# Tuning a minibinder against a protein repair methyltransferase

The target was protein-L-isoaspartate O-methyltransferase from Kiloniella.

Target sequence: MNTYEQARMNMINCQLRTNKVTHDGVLSAFENVAREEYVPESSKAIAYVDEDLALEHGRYLMEPMVLARMLQTIDPQENNTALVVGAGTGYTASVLAKLVSVVVAIEDTDDLVDSMNDRFTSHGTENAVAVKADLIEGYPKQAPYDLIVFGGAVSEVPETLLEQLAEKGRLIAIVQDANARDKQTLGHATLIEKHGGKCSGRVVFDANTPLLPGFEAKEAFSF

Starting minibinder, 64 residues: SSDEDDLAAIEEIRELLETGQLMDAMKALKAFAEKNKNSDNPDIIKAKKELSIAIRKKAKEERQ

The predicted pose of the binder on its target:
């Protein structure tokens, strides 16, 4: 077992299993995706630290424990179709692709999309594809999705994404209250489910992660 | 035979892509790749790579 494989097993046994991640499929998916291949060369040595890792374009690779709990919460099924919004380097999409039938990953720049697709091809992730889209618009062409996952925090979940959620579908996002200029503002992992065409949400755990660019709250005009 | 089944699967994926059924093509490619996960056959390896590239190309065209 090489150094990265050992760090990955340590992440699973010491970060995930010990922090309420009990879903065997999710744990197996994390074991079978090389997180170090989804970070810059300069960050490979810390790829398995339980931290958000800065990426290009203001994206972050979400800390392993938070991501694993999010994926466990939506309870992926083998026949599901999933959307990953703000997919960054494609790590979340690659993990999810081990668990579901198809993953559509969206990003808003050609650089991110092209590098994700190159990575999916080189790592044999046949059932994931990256597509360029305006993140707040989702990707309606392939809607509805059984699962929708946000790759960073949002101030609110756009209605357009709720419309793209399938009946009995599950959406998970870290929702941060207000314009978080205060680092002490805590995010809430929020599960949204659609039943009878209606979405309802509940907080499932507390977590903080950087906001996805473009998902900041609008400031009220009081000036 | 197994070779005939593999060739039929490859053709099915291509037809799904040509008719714009991107998600079905991706599902079929996943099944094909899983069936052939241990294959050393260079034609199979090449087909998997070519179909993956074709899927990504089709997805890029679809967003237009």
């Amino acid at each position: 077992m090489n150094t990265y494989e050992q760090a990955r097993m340590n992440m699973i046994n010491c970060q995930l299993r010990t922090n309420k991640v009990t879903h065997d499929g999710v744990l197996s998916a994390f074991e079978n995706v090389a997180r170090e291949e989804y970070v810059p060369e300069s960050s490979k040595a810390i790829a398995y630290v339980d931290e958000d890792l800065a990426l290009e374009h203001g994206r972050y690779l979400m800390e392993p424990m938070v991501l694993a709990r999010m994926l466990q919460t939506i309870d992926p099924q083998e026949n599901n179709t999933a959307l990953v919004v703000g997919a960054g380097t494609g790590y979340t999409a690659s993990v999810l692709a081990k668990l579901v039938s198809v993953v559509v990953a969206i990003e808003d720049t050609d650089d991110l999309v092209d590098s994700m697709n190159d990575r999916f091809t080189s790592h044999g992730t046949e059932n994931a594809v990256a597509v360029k889209a305006d993140l707040i618009e989702g990707y309606p062409k392939q809607a509805p999705y059984d699962l929708i996952v946000f790759g960073g925090a949002v101030s609110e979940v756009p209605e357009t994404l709720l419309e793209q959620l399938a009946e009995k579908g599950r959406l998970i996002a870290i929702v941060q209250d207000a314009n978080a200029r205060d680092k002490q503002t805590l995010g809430h992992a929020t599960l949204i489910e659609k039943h009878g065409g209606k979405c309802s949400g509940r907080v499932v755990f507390d977590a903080n992660t950087p906001l996805l660019p473009g998902f900041e709250a609008k400031e009220a005009f009081s000036f | 035979s197994s070779d005939e089944d593999d060739l039929a699967a490859i053709e099915e994926i291509r037809e799904l892509l040509e008719t714009g059924q991107l998600m079905d093509a991706m599902k079929a490619l996943k099944a094909f790749a899983e069936k052939n996960k241990n294959s050393d056959n260079p034609d199979i390896i090449k087909a998997k790579k070519e179909l993956s590239i074709a899927i990504r190309k089709k997805a890029k065209e679809e967003r237009q």

All structures here were computed rather than measured, so read every effect on binding as a prediction.

## 1. R56Q

As a result of R56Q, predicted affinity rose sharply. On the binder's third helix, Arg56 had rested against the target's Asn117 and Phe120 and hydrogen-bonded to the backbone of Thr125 and Ala128. Gln56 instead bonded to Thr121 and the Asn117 backbone, while touching Asn117 and Val129. A shorter, neutral amide that can both donate and accept hydrogen bonds probably suited this polar stretch of target helix better. This mutant became the reference, the design to build on and compare against.

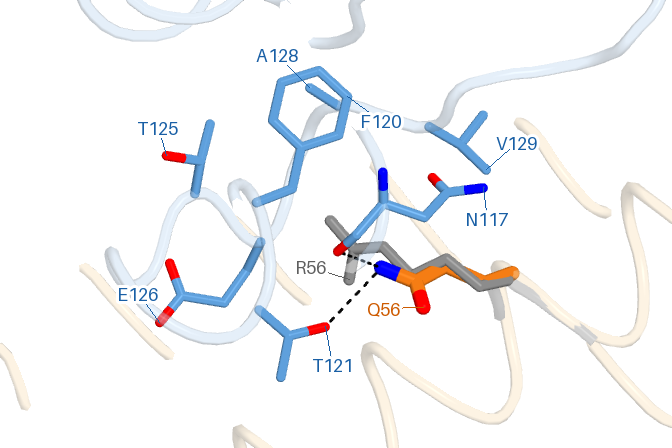
R56Q near target Asn117, Phe120 and Thr121, with the old side chain in gray, the new one in orange and target residues in blue. Dashes in these pictures mark polar contacts in a single prediction; the text goes by what most predictions agree on, which may be fewer bonds.

## 2. L22G+A59L+E62K

The call for L22G+A59L+E62K was that predicted binding went far down. Binder Glu62 had hydrogen-bonded to the target's Gln142 and, through backbone, to Lys141, whereas Lys62 only grazed Lys141. Gly22 gave up a faint contact with target Gln142. Leu59 reached target Val129 and Tyr139, but binder Ile55 came away from Val129. The missing bonds or a helix-loosening glycine could have been responsible, and the reference stayed unchanged.

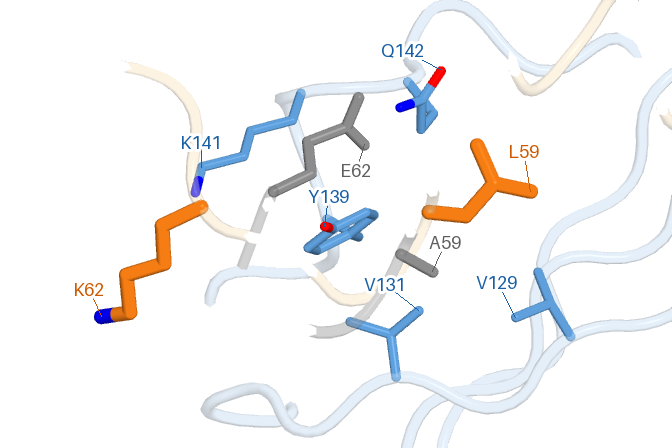
A59L and E62K beside target Val129, Tyr139, Lys141 and Gln142.

## 3. A9M+M23L+R63Q

With A9M+M23L+R63Q, the binder was expected to hold the target more avidly. Binder Arg63 had placed a positive charge near the target's Lys132. Gln63 removed that pairing, lay against Val131 and Lys132, and hydrogen-bonded to the Lys132 backbone. On the second helix, Leu23 kept methionine's contacts with target Val102 and Gln142 but not Thr81 or Val104. Met9, on the first helix, made no lasting target contact.

Relief of charge repulsion was a plausible reason for the gain, though none of these mutations was tested alone. All three were carried forward with R56Q as the new reference.

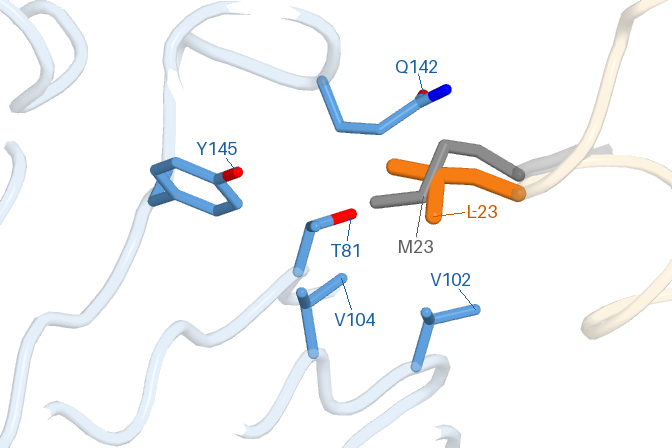
M23L among target Thr81, Val102, Val104 and Gln142.

## 4. A28V

A28V appeared to have no real effect on modelled binding. Neither alanine nor valine at this second-helix position engaged the target consistently. Binder Ala59 lost its contact with target Val129, apparently at little cost. The mutation was not kept.

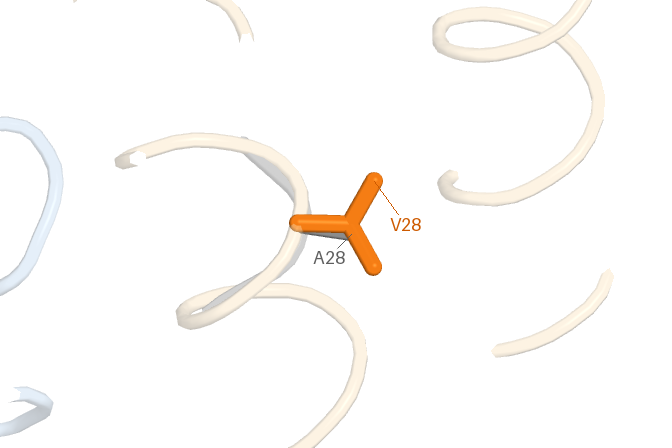
A28V, with no target residue close enough to be drawn.

## 5. K30M

K30M left predicted affinity greatly diminished versus the reference. Binder Lys30, on the second helix, had leaned on the target's Asn127 and hydrogen-bonded to the backbone of Val100. Methionine preserved the Asn127 contact but had no amino group to donate the bond, suggesting that lysine's polar tip was what mattered. Farther off, binder Ala59 and Glu62 stopped resting on target Val129 and Tyr139, respectively. Lys30 stayed.

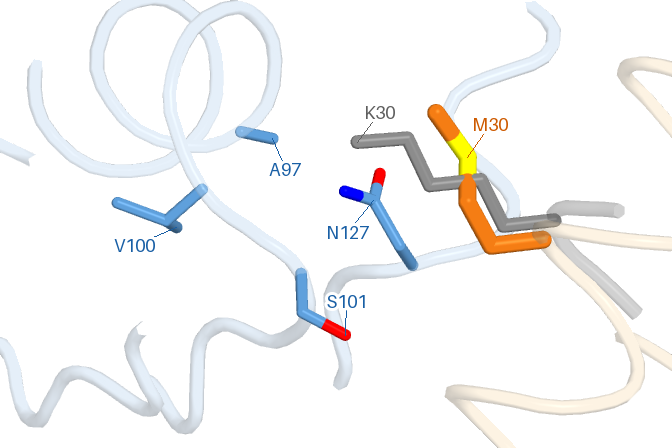
K30M near target Ala97, Val100 and Asn127.

## 6. M26A

As a result of M26A, predicted affinity was essentially neither gained nor lost. Binder Met26 had stretched from the second helix across the target's Val102, Asn127, Ala128 and Val129, a surface that alanine only skimmed. Binder Leu23 picked up target Val104, which may have compensated, or the methionine may have contributed less than its footprint suggested. The reference kept Met26.

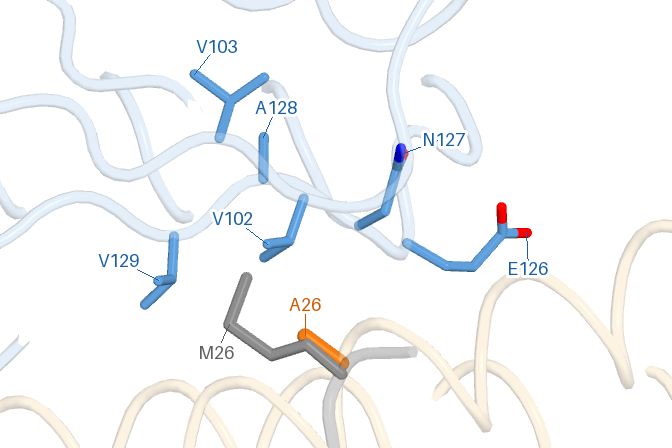
M26A facing target Val102, Asn127, Ala128 and Val129.

## 7. K27N

For K27N, the predicted call was flat binding. Binder Lys27 had lain along the target's Ser101 and Val102, and the shorter asparagine exchanged those contacts for a hydrogen bond to Ser101. This looked like an even trade of surface contact for a polar interaction, and it was not adopted.

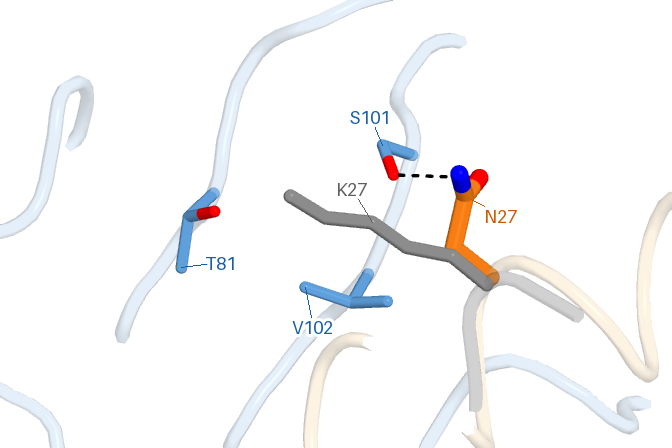
K27N beside target Thr81, Ser101 and Val102.

## 8. L23G+L29Y+Q56M

With L23G+L29Y+Q56M, the binder was predicted to bind far less avidly. In the reference, Leu23 had touched target Val102 and Gln142, Leu29 had met target Glu126, and Gln56 had bonded to target Asn117 and Thr121. The mutant could not be placed reliably on the target, so its contacts were unknown. Losing the leucine side chain at 23 or the amide at 56 could have hurt, as could the added bulk at 29. All three were dropped.

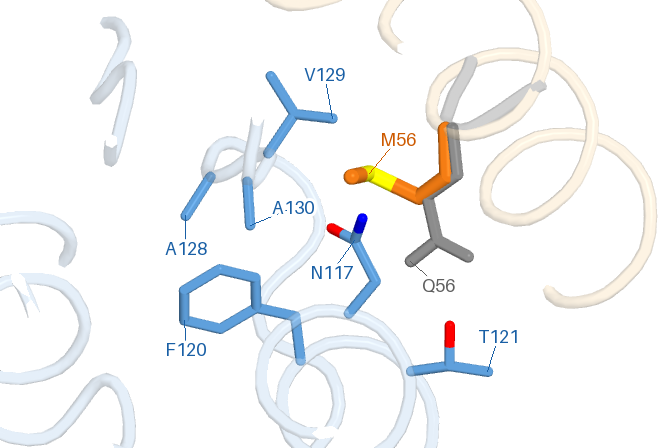
Q56M, with the mutant laid onto the earlier design's pose, near target Asn117, Phe120 and Thr121.

## 9. K49Y

K49Y appeared to leave computed binding where it was. Binder Lys49, on the third helix, had only brushed the target's Thr121, while tyrosine settled against it. The fuller contact brought no clear benefit, perhaps because it lay at the rim of the site, and Lys49 remained.

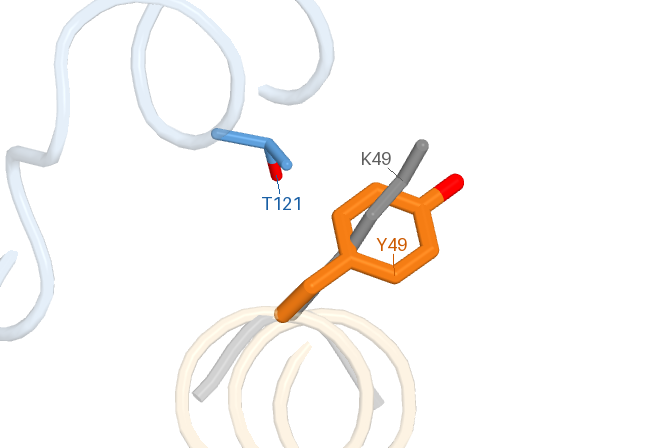
K49Y next to target Thr121.

## 10. A25L

The status of A25L was diminished predicted affinity versus the reference. Neither residue at this second-helix position held a contact with the target, so direct interactions did not explain the result. Binder Ile55 did lose its hold on target Val129, hinting that the larger leucine disturbed how the binder's helices sat together. Ala25 was retained.

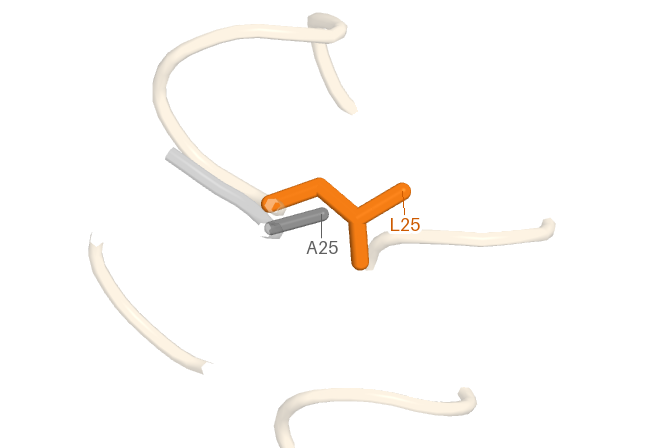
A25L, with no target residue near enough to appear.

## 11. K27G+L29P+Q63F

As a result of K27G+L29P+Q63F, much predicted affinity was lost. Gly27 and Pro29 hardly reached their target partners, Ser101 and Glu126. Phe63 spread over target Val129, Val131, Tyr139 and Gln142 but gave up the Lys132 backbone bond.

The whole binder also shifted: its Lys30 left target Val100 and Asn127 for Lys98, its Ala33 left Glu126, and its Glu34 approached the target's similarly charged Glu78. Glycine and proline both tend to destabilize helices, so a distorted second helix was one likely contributor. Nothing was carried forward.

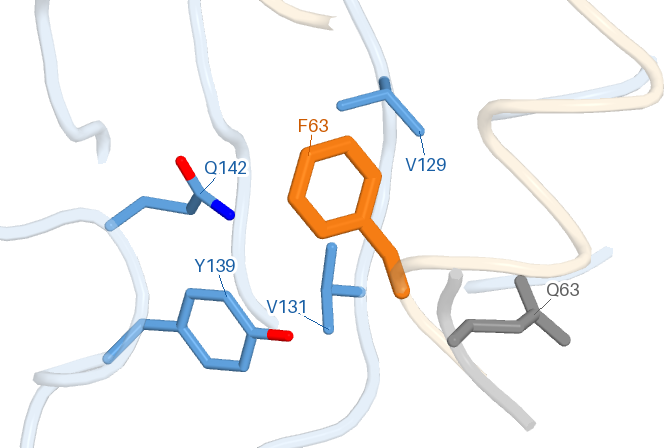
Q63F, with the old binder laid onto the new pose, near target Val129, Val131, Tyr139 and Gln142.

## 12. Q56R

The call for Q56R was that modelled binding went down. The restored arginine returned to the backbone of target Thr125 and Ala128, abandoning glutamine's hydrogen bonds to Asn117 and Thr121. Binder Ile55 and Ala59 also parted from target Val129. This reversal supported the reading of the first mutant, that glutamine fitted the site better, and Gln56 stayed.

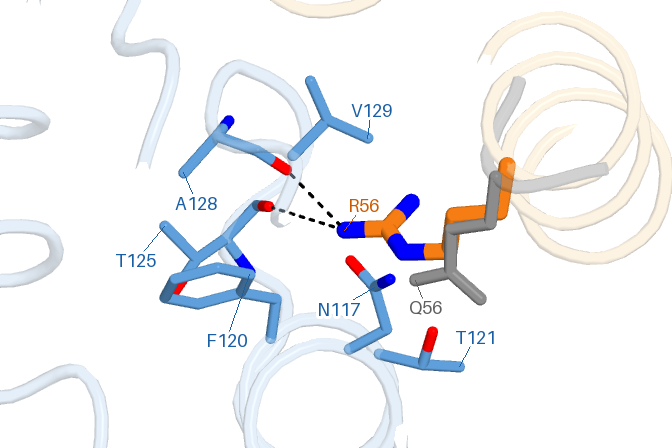
Q56R among target Asn117, Thr121, Thr125 and Ala128.

## 13. K27H+S52H+Q56S

With K27H+S52H+Q56S, the binder was expected to bind less avidly. His27 bonded to target Ser101 and still touched Val102. Where Ser52 on the third helix had just grazed target Thr121, His52 nestled against Phe120, Thr121 and Glu126 and bonded to Thr121 and the backbone of Thr125 and Ala128. Binder Lys60 also gained a salt bridge to target Asp114.

Ser56, however, made none of glutamine's hydrogen bonds, and binder Glu62 no longer lay against target Tyr139. Those losses may have outweighed the new contacts, and the mutant was set aside.

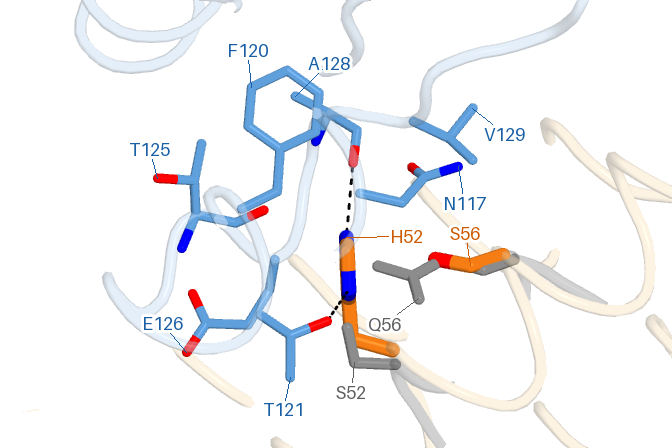
S52H and Q56S near target Asn117, Phe120, Thr121 and Glu126.

## 14. M26V+K27Y+E62M

M26V+K27Y+E62M appeared to impair predicted binding. Val26 kept methionine's target partners except Ala128, and Tyr27 covered target Ser101 and Val102 as lysine had. Met62 retained the backbone bond with target Lys141 but lost glutamate's hydrogen bonds to Tyr139 and Gln142, along with its close fit there. Since positions 26 and 27 had each tolerated another substitution, E62M was the likeliest cause, though it was not isolated. The reference stood.

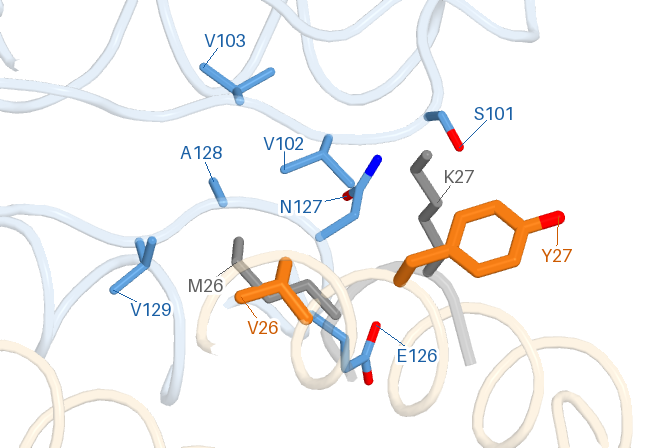
M26V and K27Y facing target Ser101, Val102, Asn127 and Val129.

## 15. L23I

L23I roughly retained the predicted affinity of the reference. Isoleucine held leucine's contacts with target Val102 and Gln142 and added Thr81, while binder Ala59 slipped off target Val129. Either branched hydrophobic side chain seemed able to cover this patch of target strand. Leu23 was kept.

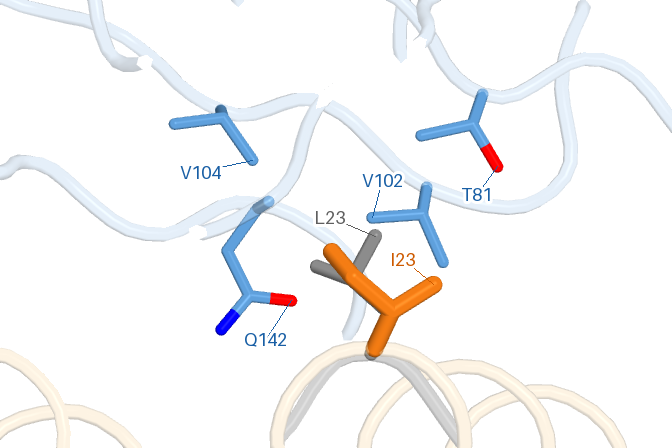
L23I beside target Thr81, Val102 and Gln142.

## 16. M26I+Q56L+K60S

As a result of M26I+Q56L+K60S, computed affinity fell steeply. Ile26 covered most of methionine's patch, and Ser60 gave up only a glancing contact with target Asp114. Leu56 still touched target Asn117, but its nonpolar side chain could not reproduce glutamine's hydrogen bonds. Binder Ile55 and Ala59 also left target Val129, and binder Glu62 eased off Tyr139. The missing amide again offered a plausible, unproven explanation, and the mutations were discarded.

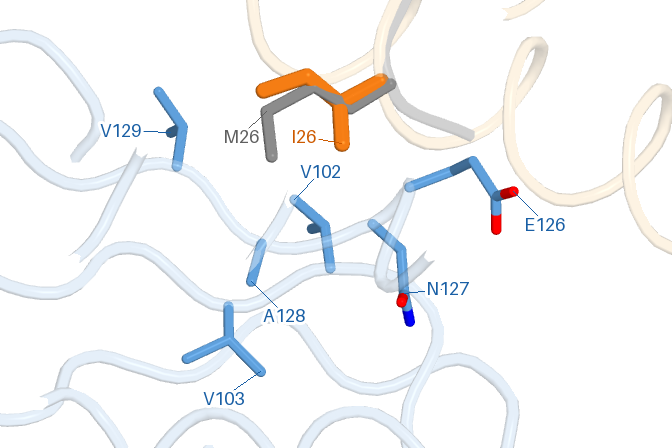
M26I over target Val102, Asn127 and Val129.

## 17. L23I+S52R+Q56K

For L23I+S52R+Q56K, the predicted call was binding far down. Ile23 added target Thr81, as it had without consequence on its own. Binder Arg52 and Lys60 formed salt bridges with target Glu126 and Asp114, respectively, while Lys56 touched target Asn117 without glutamine's hydrogen bonds. Surface salt bridges compete with water and often add little, so they may not have repaid that loss, although Arg52 could itself have been harmful. The reference was unchanged.

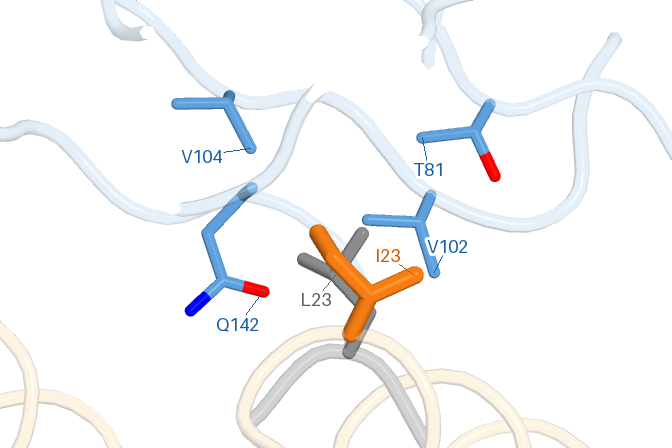
L23I with target Thr81, Val102, Val104 and Gln142.

## 18. A59W

With A59W, the binder was predicted to hold the target much less avidly. Binder Ala59, on the third helix, had touched only target Val129, whereas tryptophan also reached Val131, Tyr139 and Gln142. Binder Glu62 lost both its hydrogen bond and its close contact with Tyr139, gaining a salt bridge to target Lys141 instead, and binder Ile55 left Val129. The bulky ring probably displaced its neighbours from more useful interactions. Ala59 stayed.

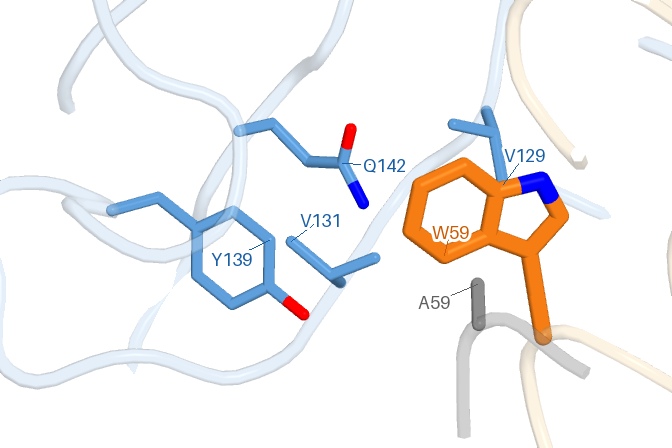
A59W against target Val129, Val131, Tyr139 and Gln142.

## What this target wants from a binder

The best design was mutant 3, carrying A9M+M23L+R56Q+R63Q, with far better predicted binding than the starting design.

Final sequence: SSDEDDLAMIEEIRELLETGQLLDAMKALKAFAEKNKNSDNPDIIKAKKELSIAIQKKAKEEQQ

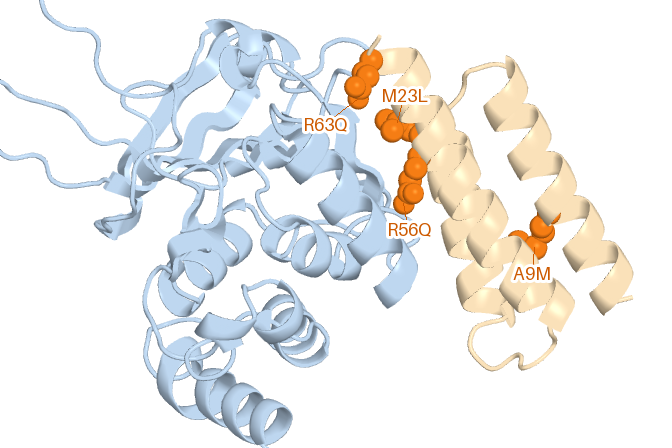
The whole final complex, with the target in pale blue, the binder in pale orange and side chains that differ from the start as orange spheres.

The predictions favored well-placed hydrogen bonds over sheer contact area. The clearest cases were binder Gln56, bonding to target Asn117 and Thr121, and binder Lys30, bonding to the target's Val100 backbone. Every mutant that replaced Gln56 fared worse, though only arginine was tested alone. Evidence from combined mutations also favored binder Glu62 against target Tyr139 and Gln142, and a neutral Gln63 beside target Lys132.

Around those polar anchors, the models favored modest hydrophobic side chains: leucine or isoleucine at binder position 23 on target Val102, and Ile55 with a small Ala59 over target Val129. Loss of the Ile55 contact always accompanied weaker predicted binding. Binder Leu29 and Ala33 rested on target Glu126 but were never tested individually, while positions 26, 27, 28 and 49 each tolerated a single substitution.

The predictions argued against extra bulk at binder positions 25 and 59 and against nonpolar replacements for the polar anchors. Less directly, they disfavored glycine or proline in the second helix, and positive charges near the target's Lys132 and Lys141.